# Fitting a helical minibinder to an acyl-CoA dehydrogenase family protein

Glycine is the standout residue at this site on an acyl-CoA dehydrogenase family protein from Ureibacillus. It recurs along one helix, leaving a stretch of backbone with no side chains to cover it.

Target sequence: MKELPRERTILAVGACGGMEGILEMTIHYLHQREAFGKPLSRFQAIRHKIAEMTAEAKINRVFAEHCLDLLAKRELSTADASIAKLSSTEAQGRIVDGCLQLFGGYGYMEEYPVARAYRDARVQSIYGGTSEIMKEIISRDVLGK

Starting binder, 86 residues: MRMKSILERFRAARANRSNFGPQVLELAIEVNDILFEEYEEMDEETLRIIIELMFLLFKLMWMGEEFAEEQEEKVEELLRELVERE

Here is the predicted structure of the unmutated complex.
């Protein structure tokens, strides 16, 4: 019982690491890849997509750190651990998806970290309980039975 | 002692990059196991260092060698501190 909140928190940590890593790799690609005579990083729509994903990754990082602090203090609730896992693994999926779209259809995506991150994000949403189980745990805490 | 072994293996992975990714994953799993096994015995600062280390190790799994030197140096710094605290 108590090991599931620890496992869920660690999965949240892993998802946050993955979000940060794939964003850095994607930003590097956007600086190098050109369209219409300038790097993709210069296009406003792309800059705004990166800003949105970065903000989401940061919010999840802060909450995951909070949960690890609570875990150390033996104050981490099952609901908070479930929130961290649900939010971070779903955000990782969205961010990997967004990064995949920014890479376009280049072949190295299937063998490169972006493709692995997509597959791993799908697997992480299952480990430690599905997103639907996380939502049930959270809802019981907030709404009661 | 486990942290000293982890530090030495991380240094070896940096020196011979042919299998860096899988080696870093293996180290991240070991750090995770230590956290689960020993968290009740950790002081608050040791826990903070392990937490930061975990985020960095997972992050490194997604980064290419060219972009990761600063993060790799930080990993070694954190591991050295953990070794001293053992």
């Amino acid at each position: 019982m108590k090991e599931l909140p620890r496992e869920r928190t660690i999965l949240a940590v892993g998802a946050c690491g993955g979000m940060e890593g794939i964003l850095e790799m994607t930003i590097h690609y956007l600086h190098q890849r050109e369209a219409f005579g300038k790097p993709l990083s210069r296009f406003q729509a792309i800059r705004h997509k990166i800003a949105e994903m970065t903000a989401e990754a940061k919010i999840n990082r802060v909450f995951a750190e909070h949960c690890l602090d609570l875990l150390a203090k033996r104050e981490l609730s099952t609901a908070d651990a479930s929130i961290a896992k649900l939010s971070s693994t779903e955000a990782q999926g969205r961010i990997v998806d967004g990064c995949l779209q920014l890479f376009g259809g280049y072949g190295y995506m299937e063998e490169y970290p972006v493709a692995r991150a997509y597959r791993d994000a799908r697997v992480q949403s299952i480990y430690g309980g599905t997103s639907e189980i996380m939502k049930e745990i959270i809802s019981r805490d907030v709404l009661g039975k | 002692m486990r942290m000293k072994s982890i530090l030495e293996r991380f240094r070896a992975a940096r020196a011979n990059r042919s299998n860096f990714g899988p080696q870093v994953l293996e180290l991240a799993i070991e750090v995770n196991d230590i956290l689960f096994e020993e968290y009740e015995e950790m002081d608050e600062e040791t826990l903070r260092i392990i937490i930061e280390l975990m985020f960095l190790l997972f992050k490194l799994m997604w980064m290419g060698e060219e972009f990761a030197e600063e993060q790799e140096e930080k990993v070694e710094e954190l591991l050295r501190e953990l070794v001293e605290r053992e």

All structures here were predicted, and the verdicts on binding were computed from them, with nothing measured. Each mutant was compared with the parent sequence, meaning the best design up to that point.

## Met54Trp

Binder Met54, on helix 3, only grazed target Ile10 and Val13. Tryptophan here was predicted to be very harmful. No reliable complex emerged, perhaps because a rigid indole could not fit where a flexible chain had.

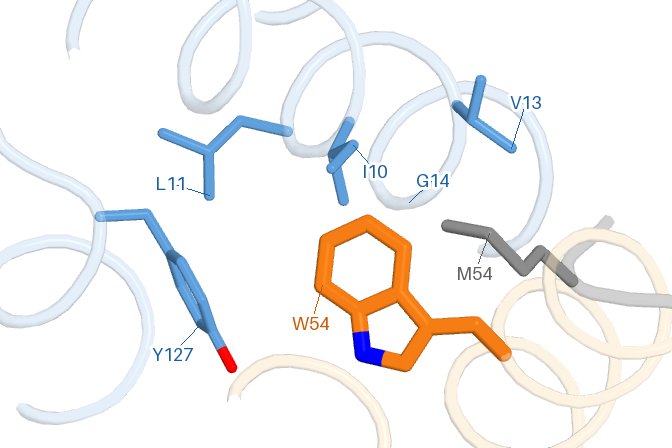
Met54Trp near target Ile10, Val13 and Gly14, with the old side chain gray, the new one orange and target residues blue. These views use one predicted model apiece and draw its polar contacts as dashes; the text follows the consensus of the predictions, so the two can differ.

## Phe55Gln

Binder Phe55, also on helix 3, lay against target Val13, Cys16, Arg61, Ala64, Glu65 and Leu68. Glutamine was predicted to impair binding severely. The binder could not be placed with confidence, suggesting that this broad patch needed a large nonpolar partner.

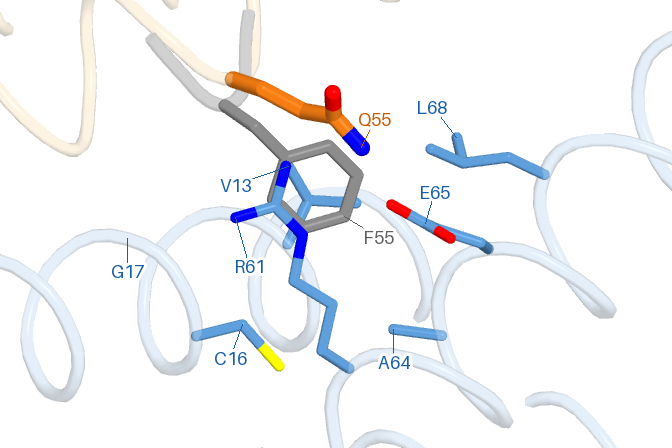
Phe55Gln with target Val13, Cys16, Arg61 and Leu68.

## Met63Ser

In the loop after helix 3, binder Met63 rested on target Gly21 and Glu24. The change to serine was predicted to be neutral, and the parent sequence stayed. Serine hardly reached either residue, while binder Phe36 left target Ile10 and met Arg74. The methionine's packing seemed dispensable in this background.

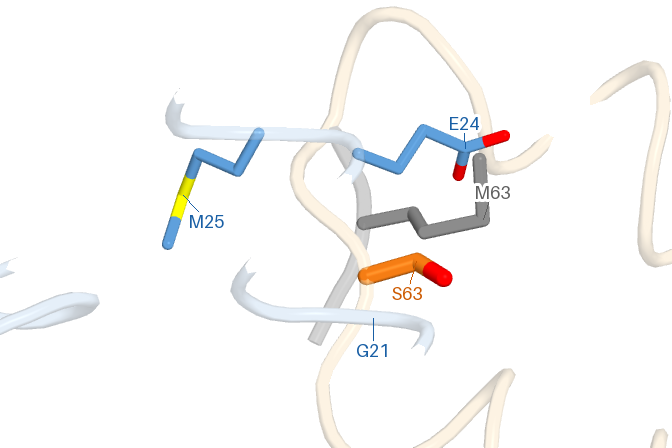
Met63Ser beside target Gly21, Glu24 and Met25.

## Phe36Asn

Binder Phe36, on helix 2, covered target Arg6, Glu7 and Ile10. Asparagine was predicted to improve binding, and this mutant became the parent sequence.

Asn36 merely brushed target Arg6, Leu71 and Ala72, but binder Tyr39 now hydrogen-bonded to target Asp69 and packed against Lys73. Removing the ring may have let helix 2 settle differently.

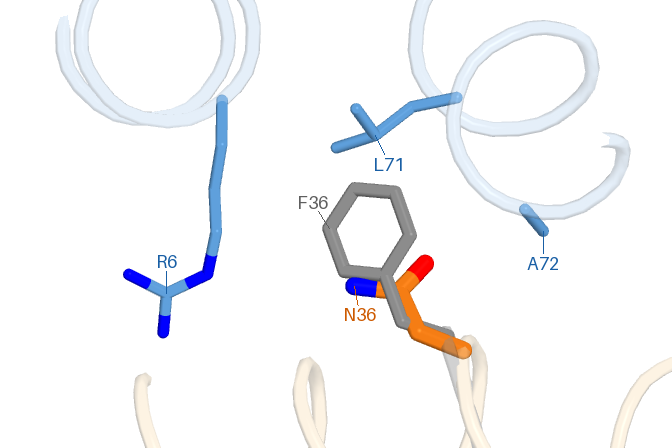
Phe36Asn near target Arg6, Leu71 and Ala72, with the old binder overlaid on the new pose.

## Tyr39Arg, Lys59His, Gly64His and Gln71Asn

Binder Tyr39 touched target Asp69, Ala72 and Lys73, while binder Lys59 crossed target Gly17, Glu20 and Gly21 and formed a salt bridge with Glu24. Binder Gly64 grazed target Met25, and binder Gln71 hydrogen-bonded to target Glu24. Together, the changes were predicted to be strongly deleterious.

Arg39 paired with target Asp69 but sat near the like-charged Lys73, and His59 reduced the Glu24 salt bridge to a hydrogen bond. His64 made little contact, and Asn71 kept its hydrogen bond. Either electrostatic cost could have mattered, but neither was isolated.

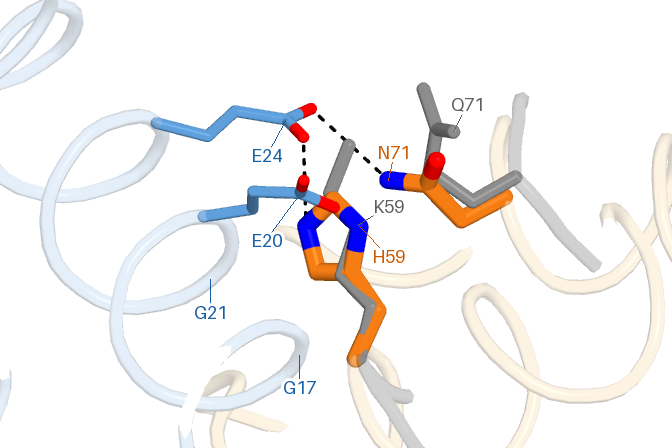
Lys59His and Gln71Asn with target Gly17, Glu20, Gly21 and Glu24.

## Phe58Tyr

On helix 3, binder Phe58 sat over target Ile10, Val13 and Gly14. Adding a hydroxyl was predicted to be very harmful. Tyr58 retained only Gly14, and binder Tyr39 lost its hydrogen bond. A polar tip was probably hard to accommodate on this close, nonpolar surface.

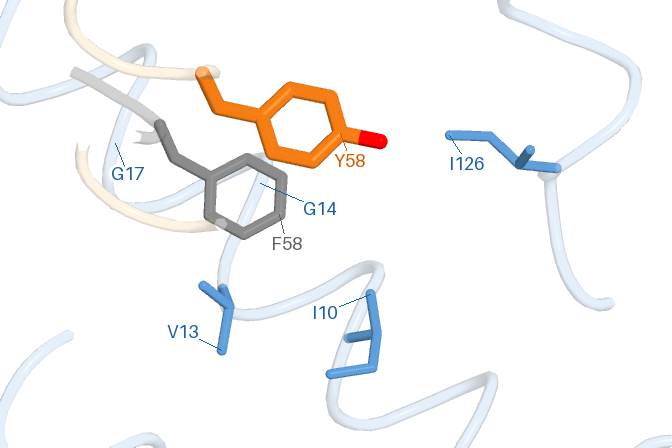
Phe58Tyr over target Ile10, Val13 and Gly14.

## Tyr39Glu

Binder Tyr39 hydrogen-bonded to target Asp69 and leaned on Ala72 and Lys73. Glutamate was predicted to impair binding. It found a salt bridge with target Arg74, but the tyrosine's contacts disappeared, as did the pairing of binder Glu52 with target Arg61. The new ion pair apparently did not repay those losses.

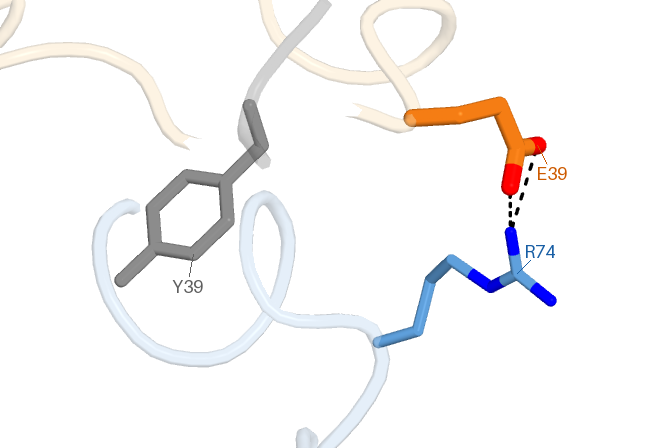
Tyr39Glu and target Arg74, with the old binder overlaid on the new pose.

## Pro22Lys, Lys59Leu, Met63Val and Phe67Trp

Binder Pro22 had no stable contact. Binder Lys59, Met63 and Phe67 together covered the target from Gly17 to His28, including the salt bridge to Glu24. The prediction for this combination was strongly deleterious, with no dependable pose. Losing the lysine's charge was one plausible cause among several.

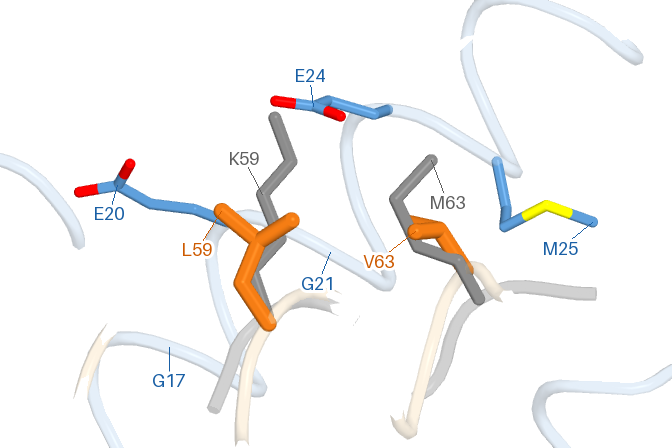
Lys59Leu and Met63Val beside target Gly17, Glu20, Gly21, Glu24 and Met25.

## Asp33Gln

Binder Asp33, on helix 2, formed a salt bridge with target Arg6. Glutamine was predicted to impair binding greatly. It made no lasting contact, and the binder shifted, pulling its Tyr39 away from target Asp69, Ala72 and Lys73. The charge pair had probably helped hold this parent's orientation.

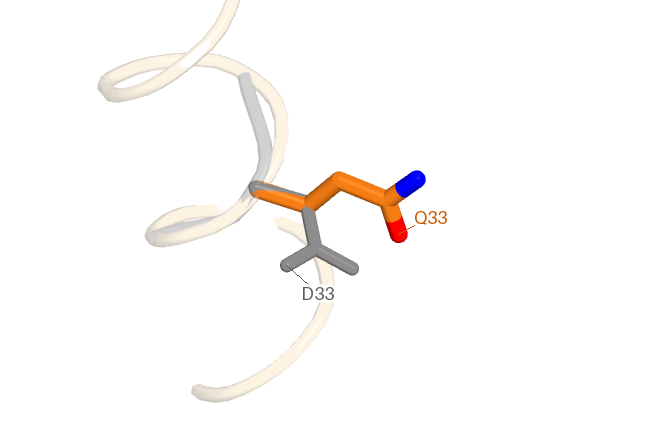
Asp33Gln, with the old binder overlaid on the new pose and no target residue near enough to draw.

## Phe58Thr

Here the binder ring covering target Ile10, Val13 and Gly14 became a small, branched threonine. The predicted effect was very harmful. Thr58 touched only Gly14, the pose moved, and binder Asp33 lost target Arg6. Taken with the tyrosine mutant, this suggested that both size and a nonpolar surface mattered.

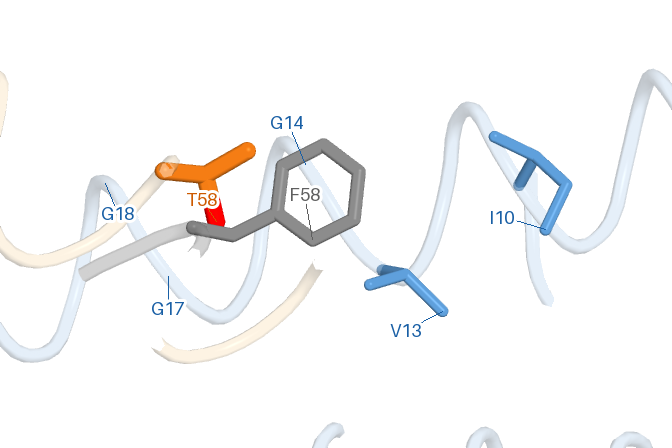
Phe58Thr over target Ile10, Val13 and Gly14.

## Phe67Glu

From its loop, binder Phe67 packed against target Met25 and His28. Glutamate was predicted to be deleterious. It kept Met25 but lost His28, probably because a carboxylate was a poor substitute for a flat ring against histidine.

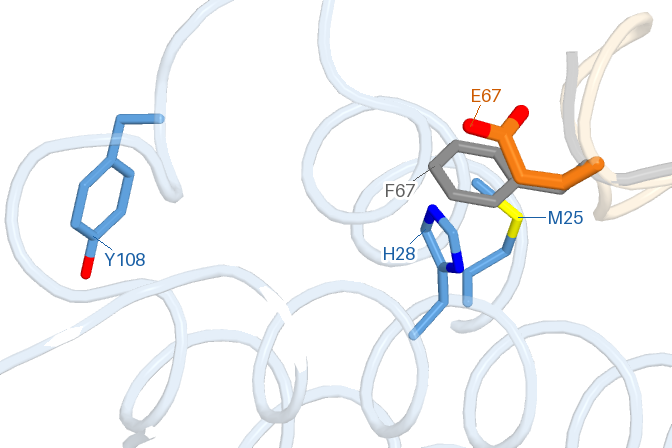
Phe67Glu with target Met25, His28 and Tyr108.

## Trp62Met

Near the end of helix 3, binder Trp62 contacted target Gly18 and Gln92. Methionine was predicted to impair binding severely. It stayed on Gly18 and exchanged Gln92 for Ala117. The slimmer chain may have underfilled the space in this pose, though the contacts hardly explained so large a drop.

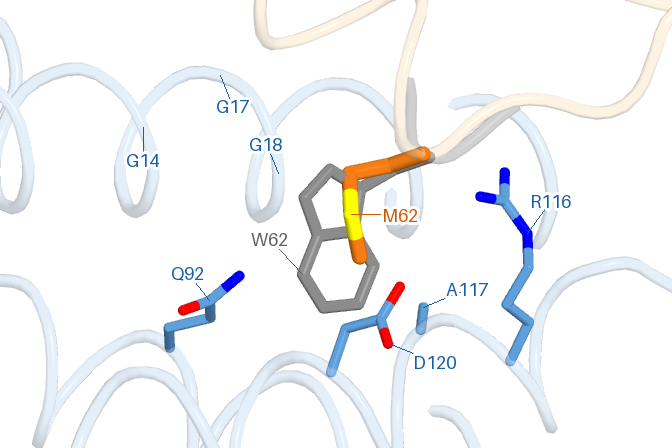
Trp62Met among target Gly18, Gln92, Ala117 and Asp120.

## Asn32Met

Binder Asn32, on helix 2, was only just touching target Arg6, Ile10, Leu68 and Leu71. Methionine was predicted to be beneficial and joined Asn36 in the parent sequence. It packed properly against those same residues, presumably because a longer, nonpolar chain could reach and cover this largely hydrophobic patch.

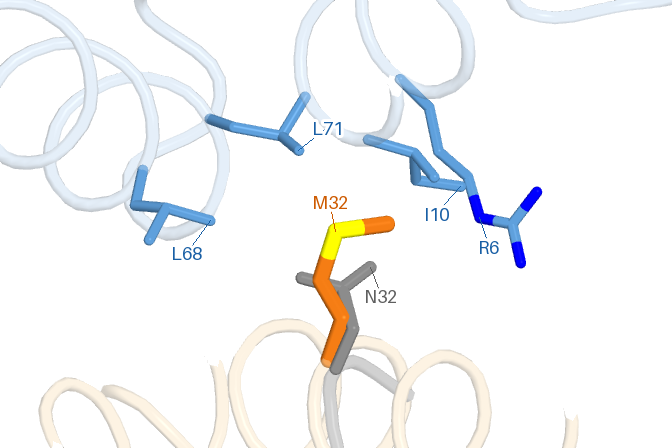
Asn32Met with target Arg6, Ile10, Leu68 and Leu71.

## Phe67Glu with Met32 in place

In the updated parent sequence, binder Phe67 still lay on target Met25 and His28. Once more, glutamate was predicted to be harmful. The His28 contact vanished again, strengthening the case for a ring here.

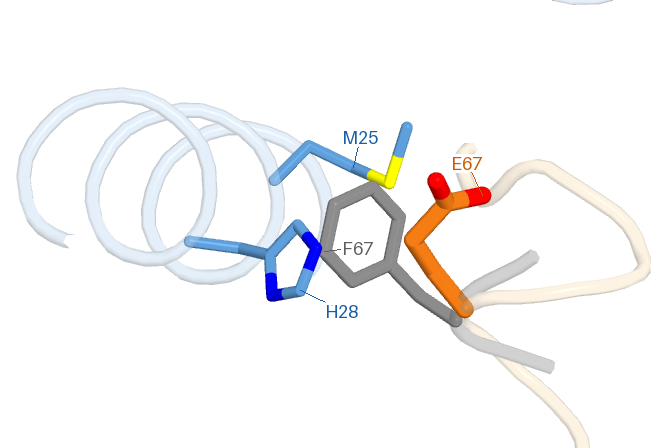
Phe67Glu beside target Met25 and His28, with the old binder overlaid on the new pose.

## Glu52Gln, Phe55Leu, Phe67Glu and Gln71Asp

Binder Glu52 paired with target Arg61, and binder Phe55 filled the patch between target Val13 and Leu68. Binder Phe67 covered target Met25 and His28, and binder Gln71 hydrogen-bonded to target Glu24. This mutant was predicted to be strongly deleterious.

The pose shifted, and Gln52 and Glu67 had no settled contacts. Leu55 kept only target Val13, Cys16 and Arg61, while Asp71 put a negative charge beside Glu24. Lost packing and repulsion may both have contributed.

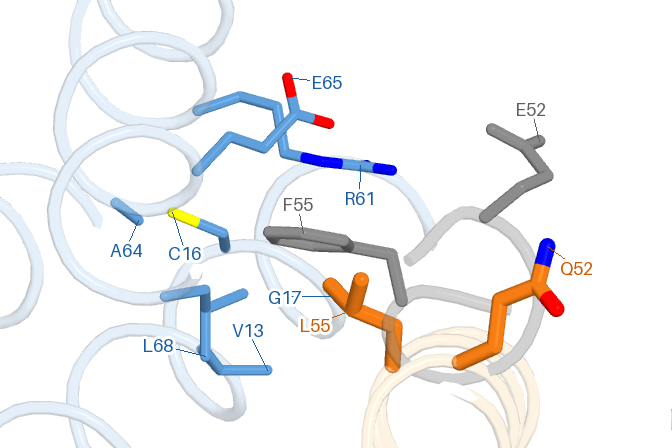
Phe55Leu and Glu52Gln with target Val13, Cys16, Arg61 and Leu68.

## Met63Asn

Binder Met63 rested on target Gly21, Glu24 and Met25. Asparagine was predicted to be very harmful, and it scarcely touched any of them. Serine had also given up packing here with no predicted cost, so lost contact alone was not an explanation. The different parent sequence or asparagine's own shape may have mattered.

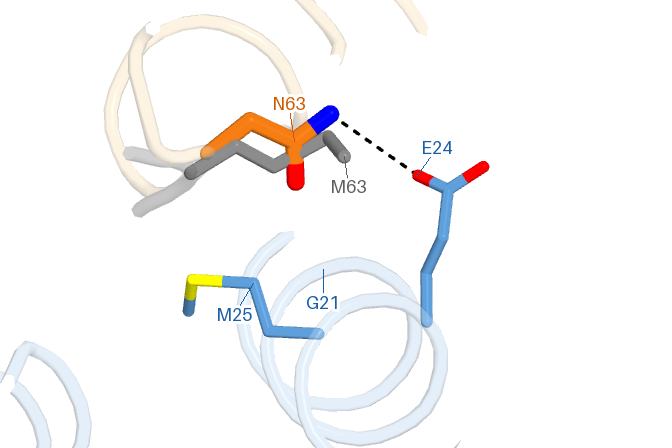
Met63Asn beside target Gly21, Glu24 and Met25.

## Glu52Met, Lys59Arg, Phe67Leu and Gln71Met

Binder Glu52 and Lys59 formed salt bridges with target Arg61 and Glu24, respectively. Binder Phe67 lay on target Met25 and His28, and binder Gln71 hydrogen-bonded to target Glu24. The combination was predicted to impair binding greatly.

In a shifted pose, Arg59 paired with both target Glu20 and Glu24 but approached the positive Arg61, which binder residue 52 no longer engaged. Leu67 kept only His28, and Met71 lost the hydrogen bond. No single change could be blamed.

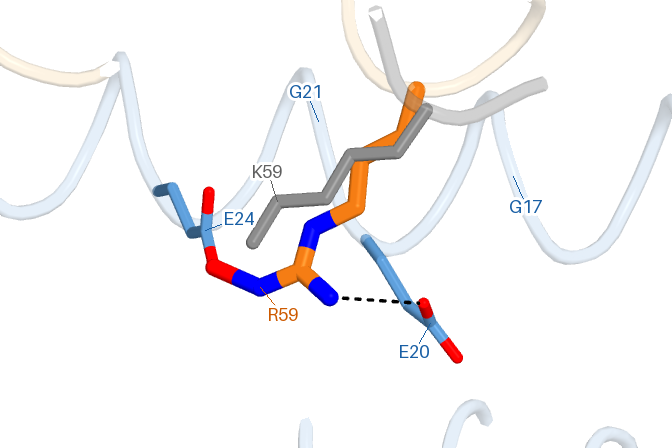
Lys59Arg with target Gly17, Glu20, Gly21 and Glu24.

## Tyr39Phe, Glu40Asp, Trp62Met and Glu65Ala

Binder Tyr39 touched target Asp69, Ala72 and Lys73, and binder Trp62 now contacted target Gly18, Ala117, Asp120, Ala121 and Gln124. Binder Glu40 and Glu65 had no regular partners. As a set, the changes were predicted to be helpful, and all entered the parent sequence.

The binder repositioned. Phe39 packed on target Arg6 and Leu71, Asp40 formed salt bridges with Arg6 and Arg74, and Met62 nestled among Gly18, Gly21, Ile22, Val114 and Tyr118. Ala65 stayed clear of the target. Binder Leu25 and Ile29 gained contacts around target Arg122 and Val123, while binder Met32 left its earlier patch.

Trp62Met alone had been predicted to be very harmful in an earlier parent, so its fit probably depended on the new pose. The credit belonged to the combination.

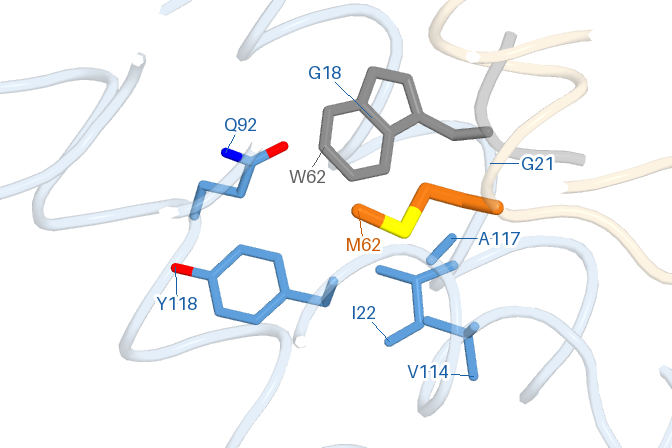
Trp62Met among target Gly18, Gly21, Ile22, Val114 and Tyr118.

## Pro22Glu

Binder Pro22, on helix 2, was at the fringe of target Arg122. Glutamate was predicted to be harmless but no help, so proline stayed. Glu22 likewise only skimmed the arginine, and no salt bridge formed despite the opposite charges.

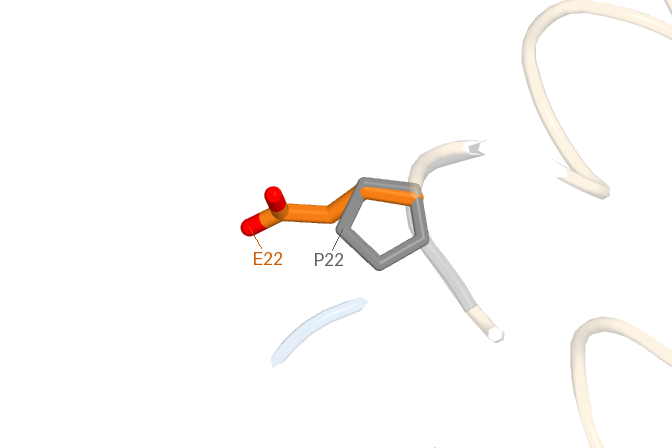
Pro22Glu, with no target residue near enough to draw.

## The resulting design

The best design carried Asn32Met, Phe36Asn, Tyr39Phe, Glu40Asp, Trp62Met and Glu65Ala. It was predicted to bind far better than the starting binder, with a confidently modelled interface.

Final sequence: MRMKSILERFRAARANRSNFGPQVLELAIEVMDILNEEFDEMDEETLRIIIELMFLLFKLMMMGAEFAEEQEEKVEELLRELVERE

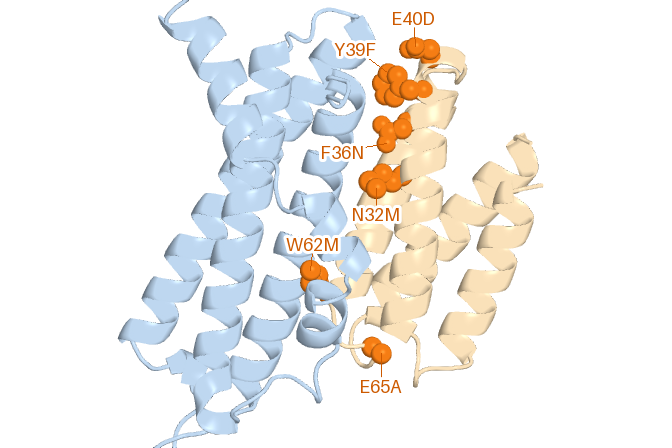
The final complex, with the target pale blue, the binder pale orange and side chains that differ from the start as orange spheres.

## What this target wants

The predictions favored nonpolar binder side chains along the target's glycine-rich helix: Met54 on Ile10 and Val13, Phe55 on Val13, Cys16 and Gly17, and Phe58 on Gly14 and Tyr127. Binder Phe67 extended this cover to target Met25 and His28. Binder Met62 fitted over target Gly18 and Gly21, but was favored only alongside its companion changes.

Charges complemented that packing, with binder Lys59 meeting target Glu20 and Glu24, and binder Asp40 meeting target Arg6 and Arg74, though neither was tested alone. On helix 2, the models favored methionine at 32 and asparagine over phenylalanine at 36. Binder Leu25, Ile29 and Met32 ended up along the target stretch from Asp120 to Ile126, with binder Phe39 on target Arg6 and Leu71.

The predictions argued against tryptophan at binder position 54, polar replacements at 55, 58 or 67, glutamate at 39 and asparagine at 63. They also disfavored removing binder Asp33's charge while it paired with target Arg6. Because contacts moved with the pose, each preference is safest in the background where it was seen.